The target, a 4a-hydroxytetrahydrobiopterin dehydratase from Ignavibacteriota: MSLLDKSELDKYSTEIKGWDFFDKKIFKEFVFKNFSDALSFTLQVGIESEKKDHHPDICLHSWNKVNITLSTHSQGGITKKDIELAKIIDEL

The starting binder, a nanobody: QVQLVESGGGSVQAGGSLRLSCAASGNISSFSVMGWFRQAPGKEREGVAALMVSIGKPYYADSVKGRFTVSLDNAKNTVYLQMNSLKPEDTALYYCAARPPDKGGRLGSTGAWDYWGQGTQVTVSA

Backbone model:
Amino acid sequence: MSLLDKSELDKYSTEIKGWDFFDKKIFKEFVFKNFSDALSFTLQVGIESEKKDHHPDICLHSWNKVNITLSTHSQGGITKKDIELAKIIDEL
Amino acid sequence: QVQLVESGGGSVQAGGSLRLSCAASGNISSFSVMGWFRQAPGKEREGVAALMVSIGKPYYADSVKGRFTVSLDNAKNTVYLQMNSLKPEDTALYYCAARPPDKGGRLGSTGAWDYWGQGTQVTVSA
Repeated sequence: MSLLDKSELDKYSTEIKGWDFFDKKIFKEFVFKNFSDALSFTLQVGIESEKKDHHPDICLHSWNKVNITLSTHSQGGITKKDIELAKIIDEL
Repeated sequence: QVQLVESGGGSVQAGGSLRLSCAASGNISSFSVMGWFRQAPGKEREGVAALMVSIGKPYYADSVKGRFTVSLDNAKNTVYLQMNSLKPEDTALYYCAARPPDKGGRLGSTGAWDYWGQGTQVTVSA
């Protein structure tokens, strides 16, 4: 597991739709119909994160919105683990 | 029509401080991210800071971490860049930028942003 280089970051920024890449992190805001759907999504993200032993910042806010921020703290930036989990989160 | 107008630029000695403002003519809550860029003579425009508008979460380029602070005043529809401990290498034309929801991308890249101000000059002398 190693930090992604510039060319890899450029490639992945077009592969995973809607994720912002900045400050050695990737992040995306998800918007739902209601609080129940947002809360359900939040919990599903938590479950998948535990399975991968890779834990994002998860912020349920404004009753129907969930902000997800991923980075690999031990490496000080973005790795393939962040990209892989982002892809899983996009499918939920 | 969205317009972004920067102000607060000027000249300062190294170690000094400046506060830039970016006033938006439209409803600032309609953007997902607002940010600050800078362009020094002979260099490409580079991302300096970004602010996730909905939660007020800031992000910074490594070159400015600990020295610059981005913030939002919803009541004034304005984003600020507080620049402390300024260095001569911070000399640049500073731009405010904004992006609507659902775009994504490399926020350090100019192509990720839809709306731009005209820029305000910051000059830091040794």

The site is a face of the target's β-sheet, where Phe22 and Phe27 lie among polar residues, bordered by a helix carrying Leu9, Asp10 and Ser13. The binder's CDR3 loop runs alongside target residues 19 to 21, while CDR2 reaches across toward His61 and Asn67. Numbering is sequential along each chain rather than by an antibody convention. All structures and outcomes here are computational predictions, not measured results. Each trial edits the baseline, the best design so far.

The first trial changes CDR2 isoleucine 55 to asparagine and tyrosine 59 to tryptophan. Ile55 rests on the target's His61 and Asn67, and Tyr59 on Phe22, Asp23, Lys25 and Phe27. The variant ranks far lower, and the model cannot place it reliably. Either lost nonpolar contact or an oversized ring could be responsible.

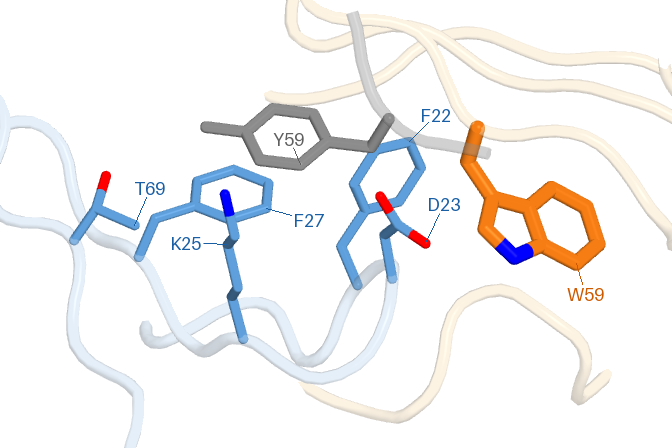
Tyrosine 59 to tryptophan near target Phe22, Asp23, Lys25 and Phe27, with the old side chain gray, the new one orange and target residues blue. Each close-up shows one of several predicted models, with close polar atoms joined by dashes; the text follows the consensus of the predictions, so the two can differ.

In CDR3, the next edit is glycine 108 to tyrosine, at a position that grazes the target's Phe21 and Phe22. Predicted affinity decreases, and the binding geometry becomes uncertain. There may be too little room for a ring.

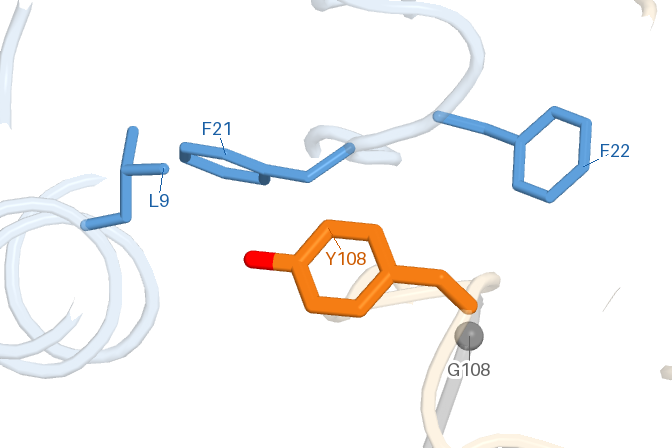
Glycine 108 to tyrosine, with target Leu9, Phe21 and Phe22.

One trial combines phenylalanine 31 to leucine and valine 33 to leucine in CDR1 with methionine 52 to leucine in CDR2. Phe31 has no lasting target contact, Val33 brushes Asp20, and Met52 lies against Phe27. This design comes out ahead in the prediction and becomes the baseline. Leu31 stays clear of the target, Leu33 brushes Phe27 as well as Asp20, and Leu52 shifts to Asn67, which the binder's Ile55 releases. The nonpolar side chains may fit together better, but no single edit can be credited.

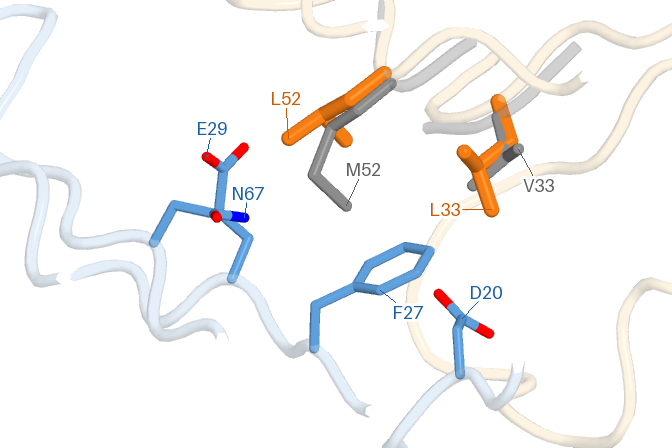
Methionine 52 to leucine and valine 33 to leucine, with target Asp20, Phe27 and Asn67.

Tyrosine 59 to leucine comes with arginine 99 to leucine and glycine 105 to arginine. Tyr59 covers the target's Phe22 and Phe27, Arg99 forms a salt bridge with Asp20, and Gly105 hydrogen-bonds, backbone to backbone, with Trp19 and Phe21. By the model, the variant is much less likely to bind. No dependable complex emerges, and any of these disturbances might suffice.

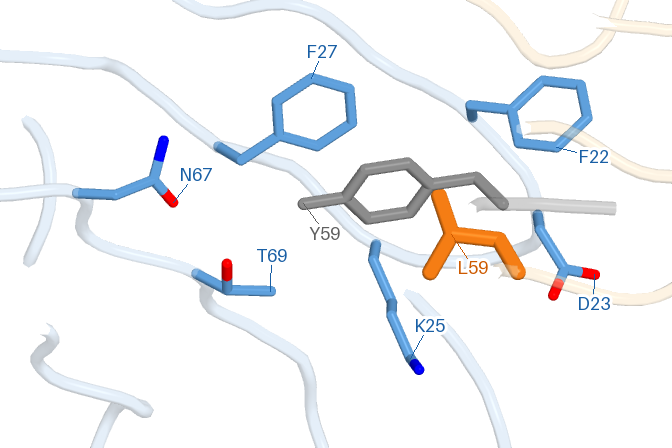
Tyrosine 59 to leucine, with target Phe22, Asp23, Lys25 and Phe27.

Next come lysine 57 to glutamate and arginine 106 to leucine. In the baseline, Lys57 hydrogen-bonds to the target's Thr69, while Arg106 lies across Leu9, Ser13 and Phe21 and pairs with Asp10. Predicted affinity increases, and both edits are carried forward. Glu57 makes no lasting contact, Leu106 sits against all of arginine's former partners, and the binder's Ile55 regains Asn67. Leucine plausibly suits the hydrophobic patch of Leu9 and Phe21 well enough to offset the lost salt bridge, though the edits' contributions cannot be separated.

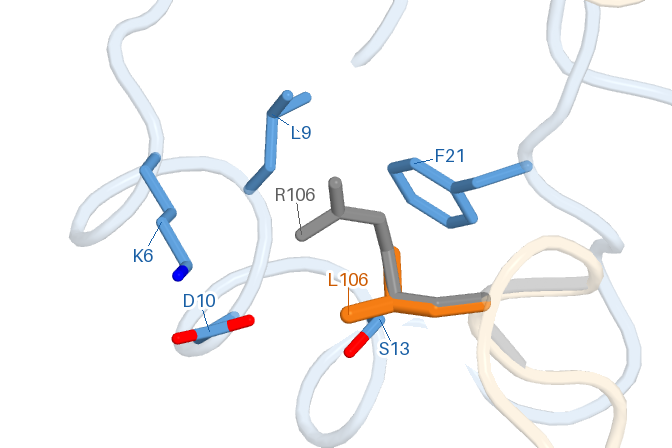
Arginine 106 to leucine, with target Leu9, Asp10, Ser13 and Phe21.

Lysine 103 to glutamine alters a CDR3 residue whose backbone hydrogen-bonds to that of the target's Gly18. The ranking is essentially unchanged, and the baseline keeps lysine. Gln103 makes the same bond, which suggests that the main chain does the work here.

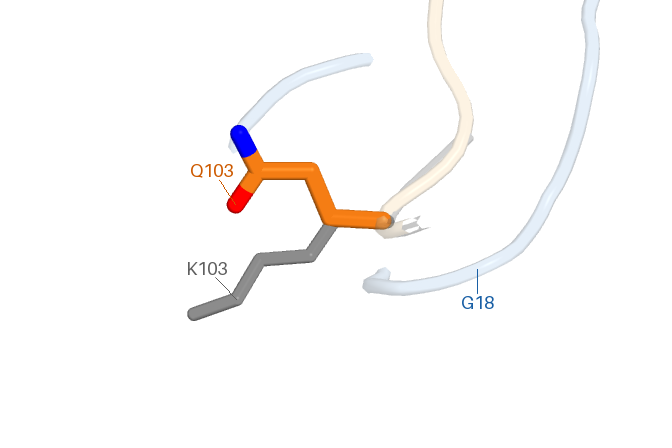
Lysine 103 to glutamine, beside target Gly18.

Aspartate 102 to proline is paired with leucine 107 to phenylalanine. Asp102 only skims the target's Gly18, whereas Leu107 nestles against Asp20, Phe22 and Phe27 and bonds to the backbone of Phe21. The pair falls far behind in the prediction, with no settled position on the target. Proline may distort the loop, or the ring may crowd its neighbors.

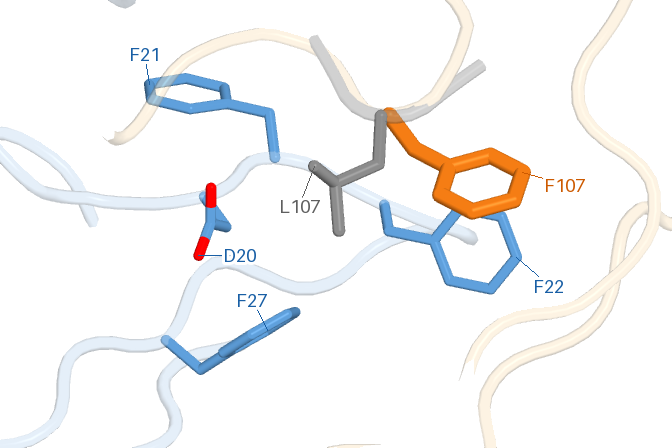
Leucine 107 to phenylalanine, with target Asp20, Phe21, Phe22 and Phe27.

Leucine 107 to methionine changes that same contact with the target's Phe22 and Phe27 on its own. Predicted affinity drops sharply, and the model finds no convincing arrangement. Since methionine is also nonpolar and similar in volume, leucine's branched shape probably matters.

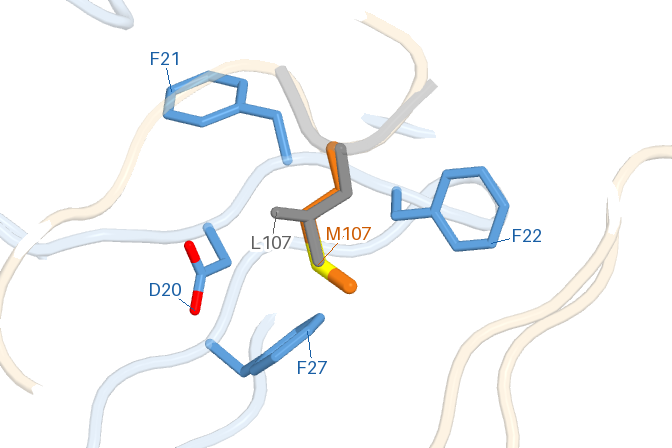
Leucine 107 to methionine, with target Asp20, Phe21, Phe22 and Phe27.

Back in CDR2, isoleucine 55 to methionine replaces the side chain resting on the target's His61 and Asn67. The design ranks higher and is the new baseline. Met55 keeps those contacts and adds the target's Cys59. Its longer, flexible chain apparently reaches surface that isoleucine cannot, and its sulfur is a suitable neighbor for cysteine.

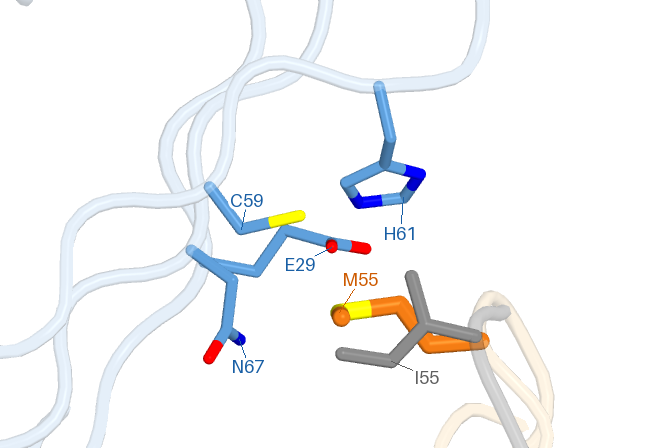
Isoleucine 55 to methionine, with target Cys59, His61 and Asn67.

Leucine 52 to isoleucine accompanies tyrosine 59 to valine. Leu52 by now only grazes the target's Asn67, while Tyr59 still spans Phe22, Asp23, Lys25 and Phe27. The result ranks much lower. Ile52 meets Phe27 and the binder's Leu107 gains contact with Phe21, but Val59 retains only Phe22. The binder's Ala50 also loses Phe22, and Tyr60 its backbone hydrogen bond to Asp23. Valine seems too small to replace the ring, although the edit at 52 may share the cost.

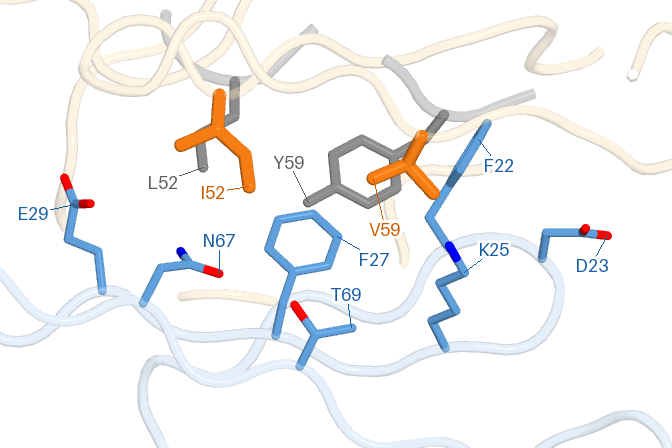
Tyrosine 59 to valine and leucine 52 to isoleucine, with target Phe22, Asp23, Lys25 and Phe27.

Glycine 104 to leucine and glycine 105 to methionine add side chains to CDR3. Gly104 skims target residues 18 to 20, and Gly105 now hydrogen-bonds to Asp20 as well as Trp19 and Phe21. Binding becomes far less likely, by the model, and the placement is unreliable. Added bulk may hold the two backbones apart.

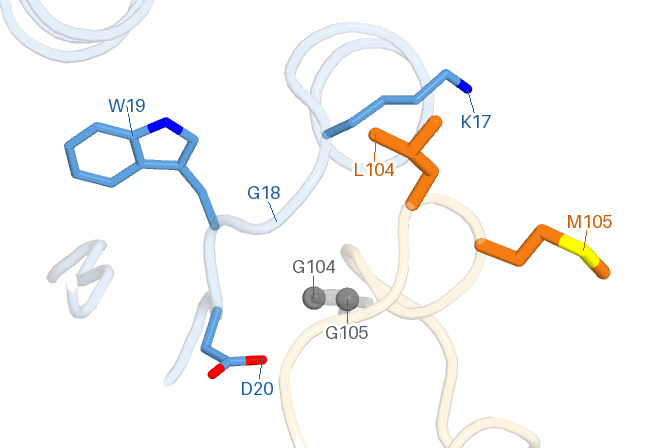
Glycine 104 to leucine and glycine 105 to methionine, laid onto the baseline's pose beside target Gly18, Trp19 and Asp20.

Another trial takes leucine 33 to valine and arginine 99 to lysine. Leu33 lightly touches the target's Asp20 and Phe27, and Arg99 pairs with Asp20. The prediction comes out about level, so the baseline stands. Val33 brushes only Asp20, and Lys99 preserves the salt bridge, suggesting that either positive side chain can serve.

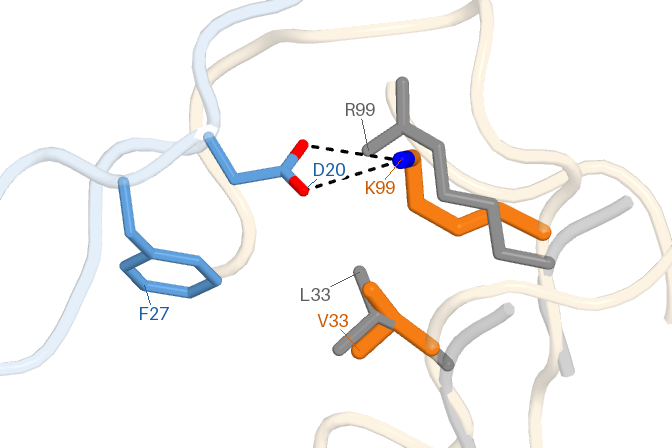
Arginine 99 to lysine and leucine 33 to valine, with target Asp20 and Phe27.

Glycine 105 to tryptophan is a lone edit at the residue bonded to the target's Trp19, Asp20 and Phe21. It ranks far lower and yields no trustworthy complex. A large ring probably cannot fit where the chains run so close.

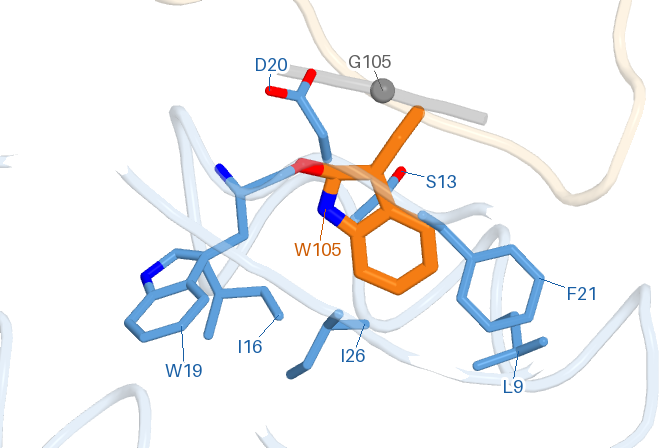
Glycine 105 to tryptophan, with nearby target residues including Trp19, Asp20 and Phe21.

Glycine 105 to methionine, this time by itself, puts a slimmer side chain at the same backbone pairing. Predicted affinity again falls steeply, with the binder's position unresolved. This edit alone could account for the earlier loss alongside Leu104. The position seems to need glycine's smallness or its backbone freedom.

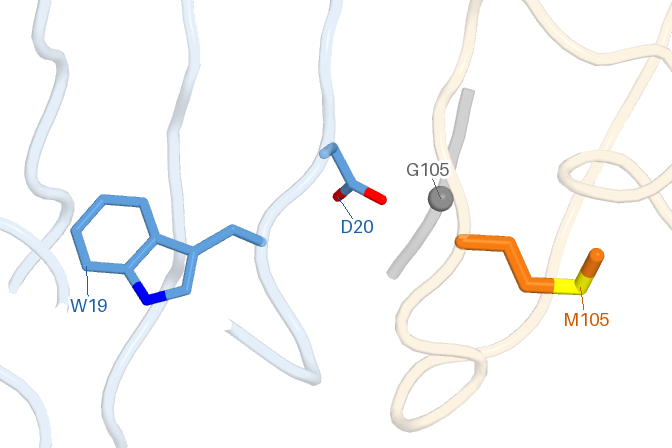
Glycine 105 to methionine, with target Trp19 and Asp20.

Proline 58 to lysine, tyrosine 59 to serine and glycine 105 to glutamate are made together. Pro58 just reaches the target's Asp23, Tyr59 covers the aromatic patch, and Gly105 pairs with the strand. The variant comes out far behind in the prediction and cannot be placed with confidence. The side chain at 105 may be enough to explain this, leaving the other edits' effects unknown.

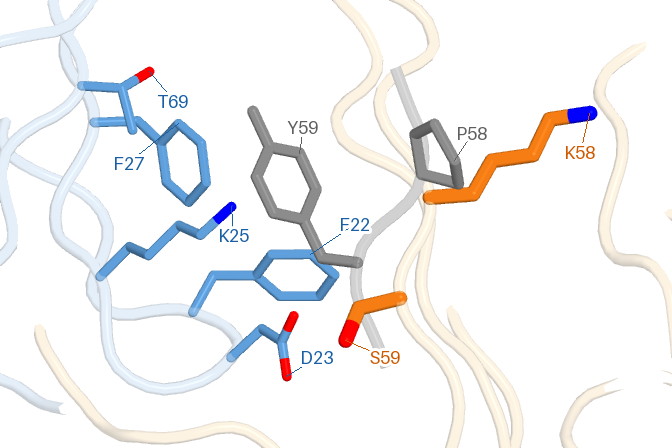
Tyrosine 59 to serine and proline 58 to lysine, with target Phe22, Asp23, Lys25 and Phe27.

Arginine 99 to tyrosine replaces the charged partner of the target's Asp20. The model rates this design much less likely to bind and gives it no clear orientation. Unlike lysine, tyrosine cannot form the salt bridge, and its rigid ring may also fit poorly.

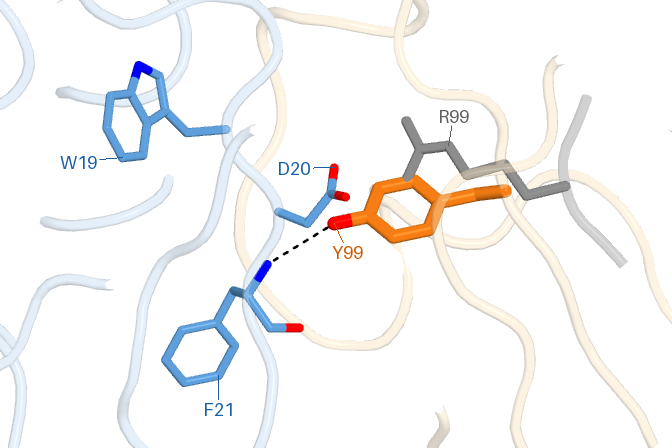
Arginine 99 to tyrosine, with target Trp19, Asp20 and Phe21.

Leucine 33 to glycine removes a side chain that only brushes the target's Asp20 and Phe27. Predicted affinity decreases greatly, and no reliable complex forms. Such light contacts do not explain the loss. Since valine is tolerated, a side chain here may support the binder's own loops.

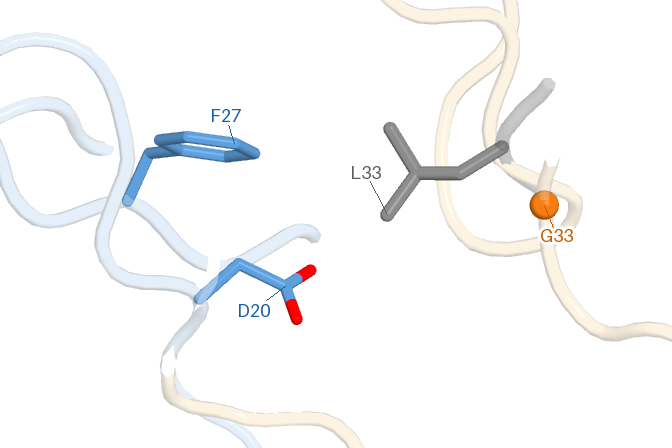
Leucine 33 to glycine, with target Asp20 and Phe27.

Leucine 107 to isoleucine moves the branch point of the side chain lying against the target's Asp20, Phe22 and Phe27. The variant ranks lower. Ile107 keeps these contacts and the backbone bond to Phe21, so the cause is not evident, though a subtly poorer fit is plausible.

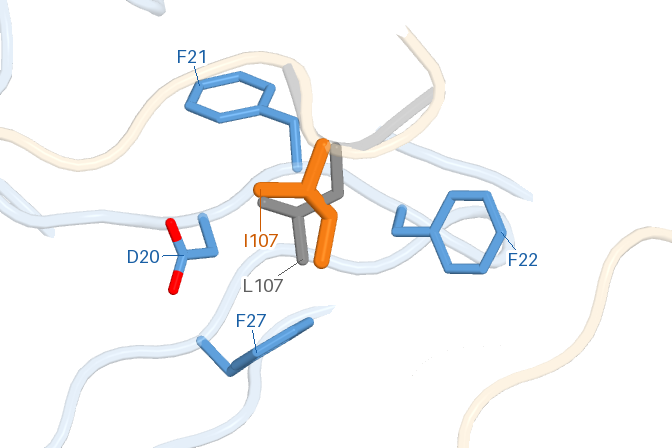
Leucine 107 to isoleucine, with target Asp20, Phe21, Phe22 and Phe27.

Glycine 108 to proline stiffens the loop where it grazes the target's Phe21 and Phe22. It comes out behind in the prediction. Pro108 presses on Phe22, but as with tyrosine, giving up glycine's small size or flexibility seems to carry a cost.

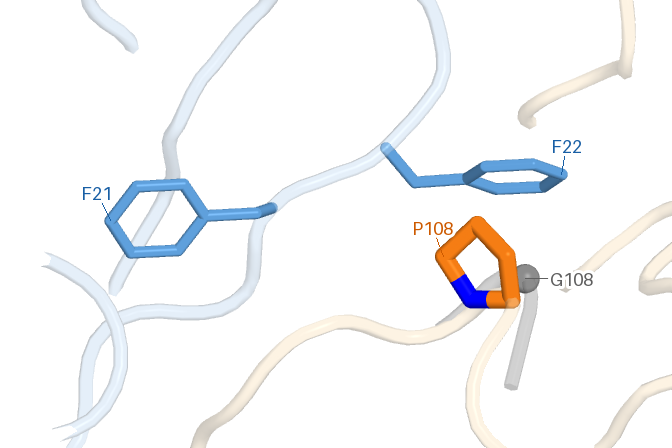
Glycine 108 to proline, with target Phe21 and Phe22.

The best design carries Leu31, Leu33, Leu52, Met55, Glu57 and Leu106. It ranks far higher than the start, and its interface is predicted with confidence.

Its sequence: QVQLVESGGGSVQAGGSLRLSCAASGNISSLSLMGWFRQAPGKEREGVAALLVSMGEPYYADSVKGRFTVSLDNAKNTVYLQMNSLKPEDTALYYCAARPPDKGGLLGSTGAWDYWGQGTQVTVSA

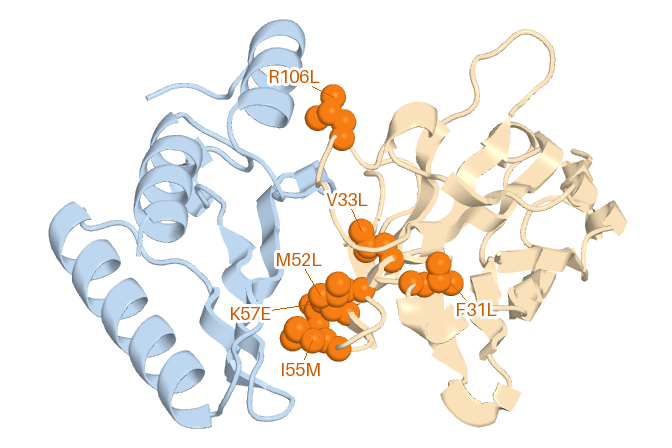
The whole final complex, with the target pale blue, the binder pale orange and side chains that differ from the start as orange spheres.

The predictions favor a binder whose CDR3 pairs, backbone to backbone, with the target's Gly18, Trp19 and Phe21. That loop does best with glycine at 105 and 108, arginine or lysine at 99 facing Asp20, and leucine at 107 against Phe22 and Phe27. Leucine at 106 appears to suit Leu9 and Phe21, although it is tested only together with Glu57.

In CDR2, the model prefers methionine at 55 to reach the target's Cys59, His61 and Asn67. Tyr59 is worth keeping over the aromatic patch, since every variant replacing it ranks far lower, though each has other edits too. Around these contacts, the binder's Ser54, Asp62 and Lys65 meet the target's Glu29, Lys24 and Asp23, respectively. The predictions argue against added bulk at 105 or 108, losing the charge at 99, stripping the side chain from 33, and even conservative replacements of Leu107.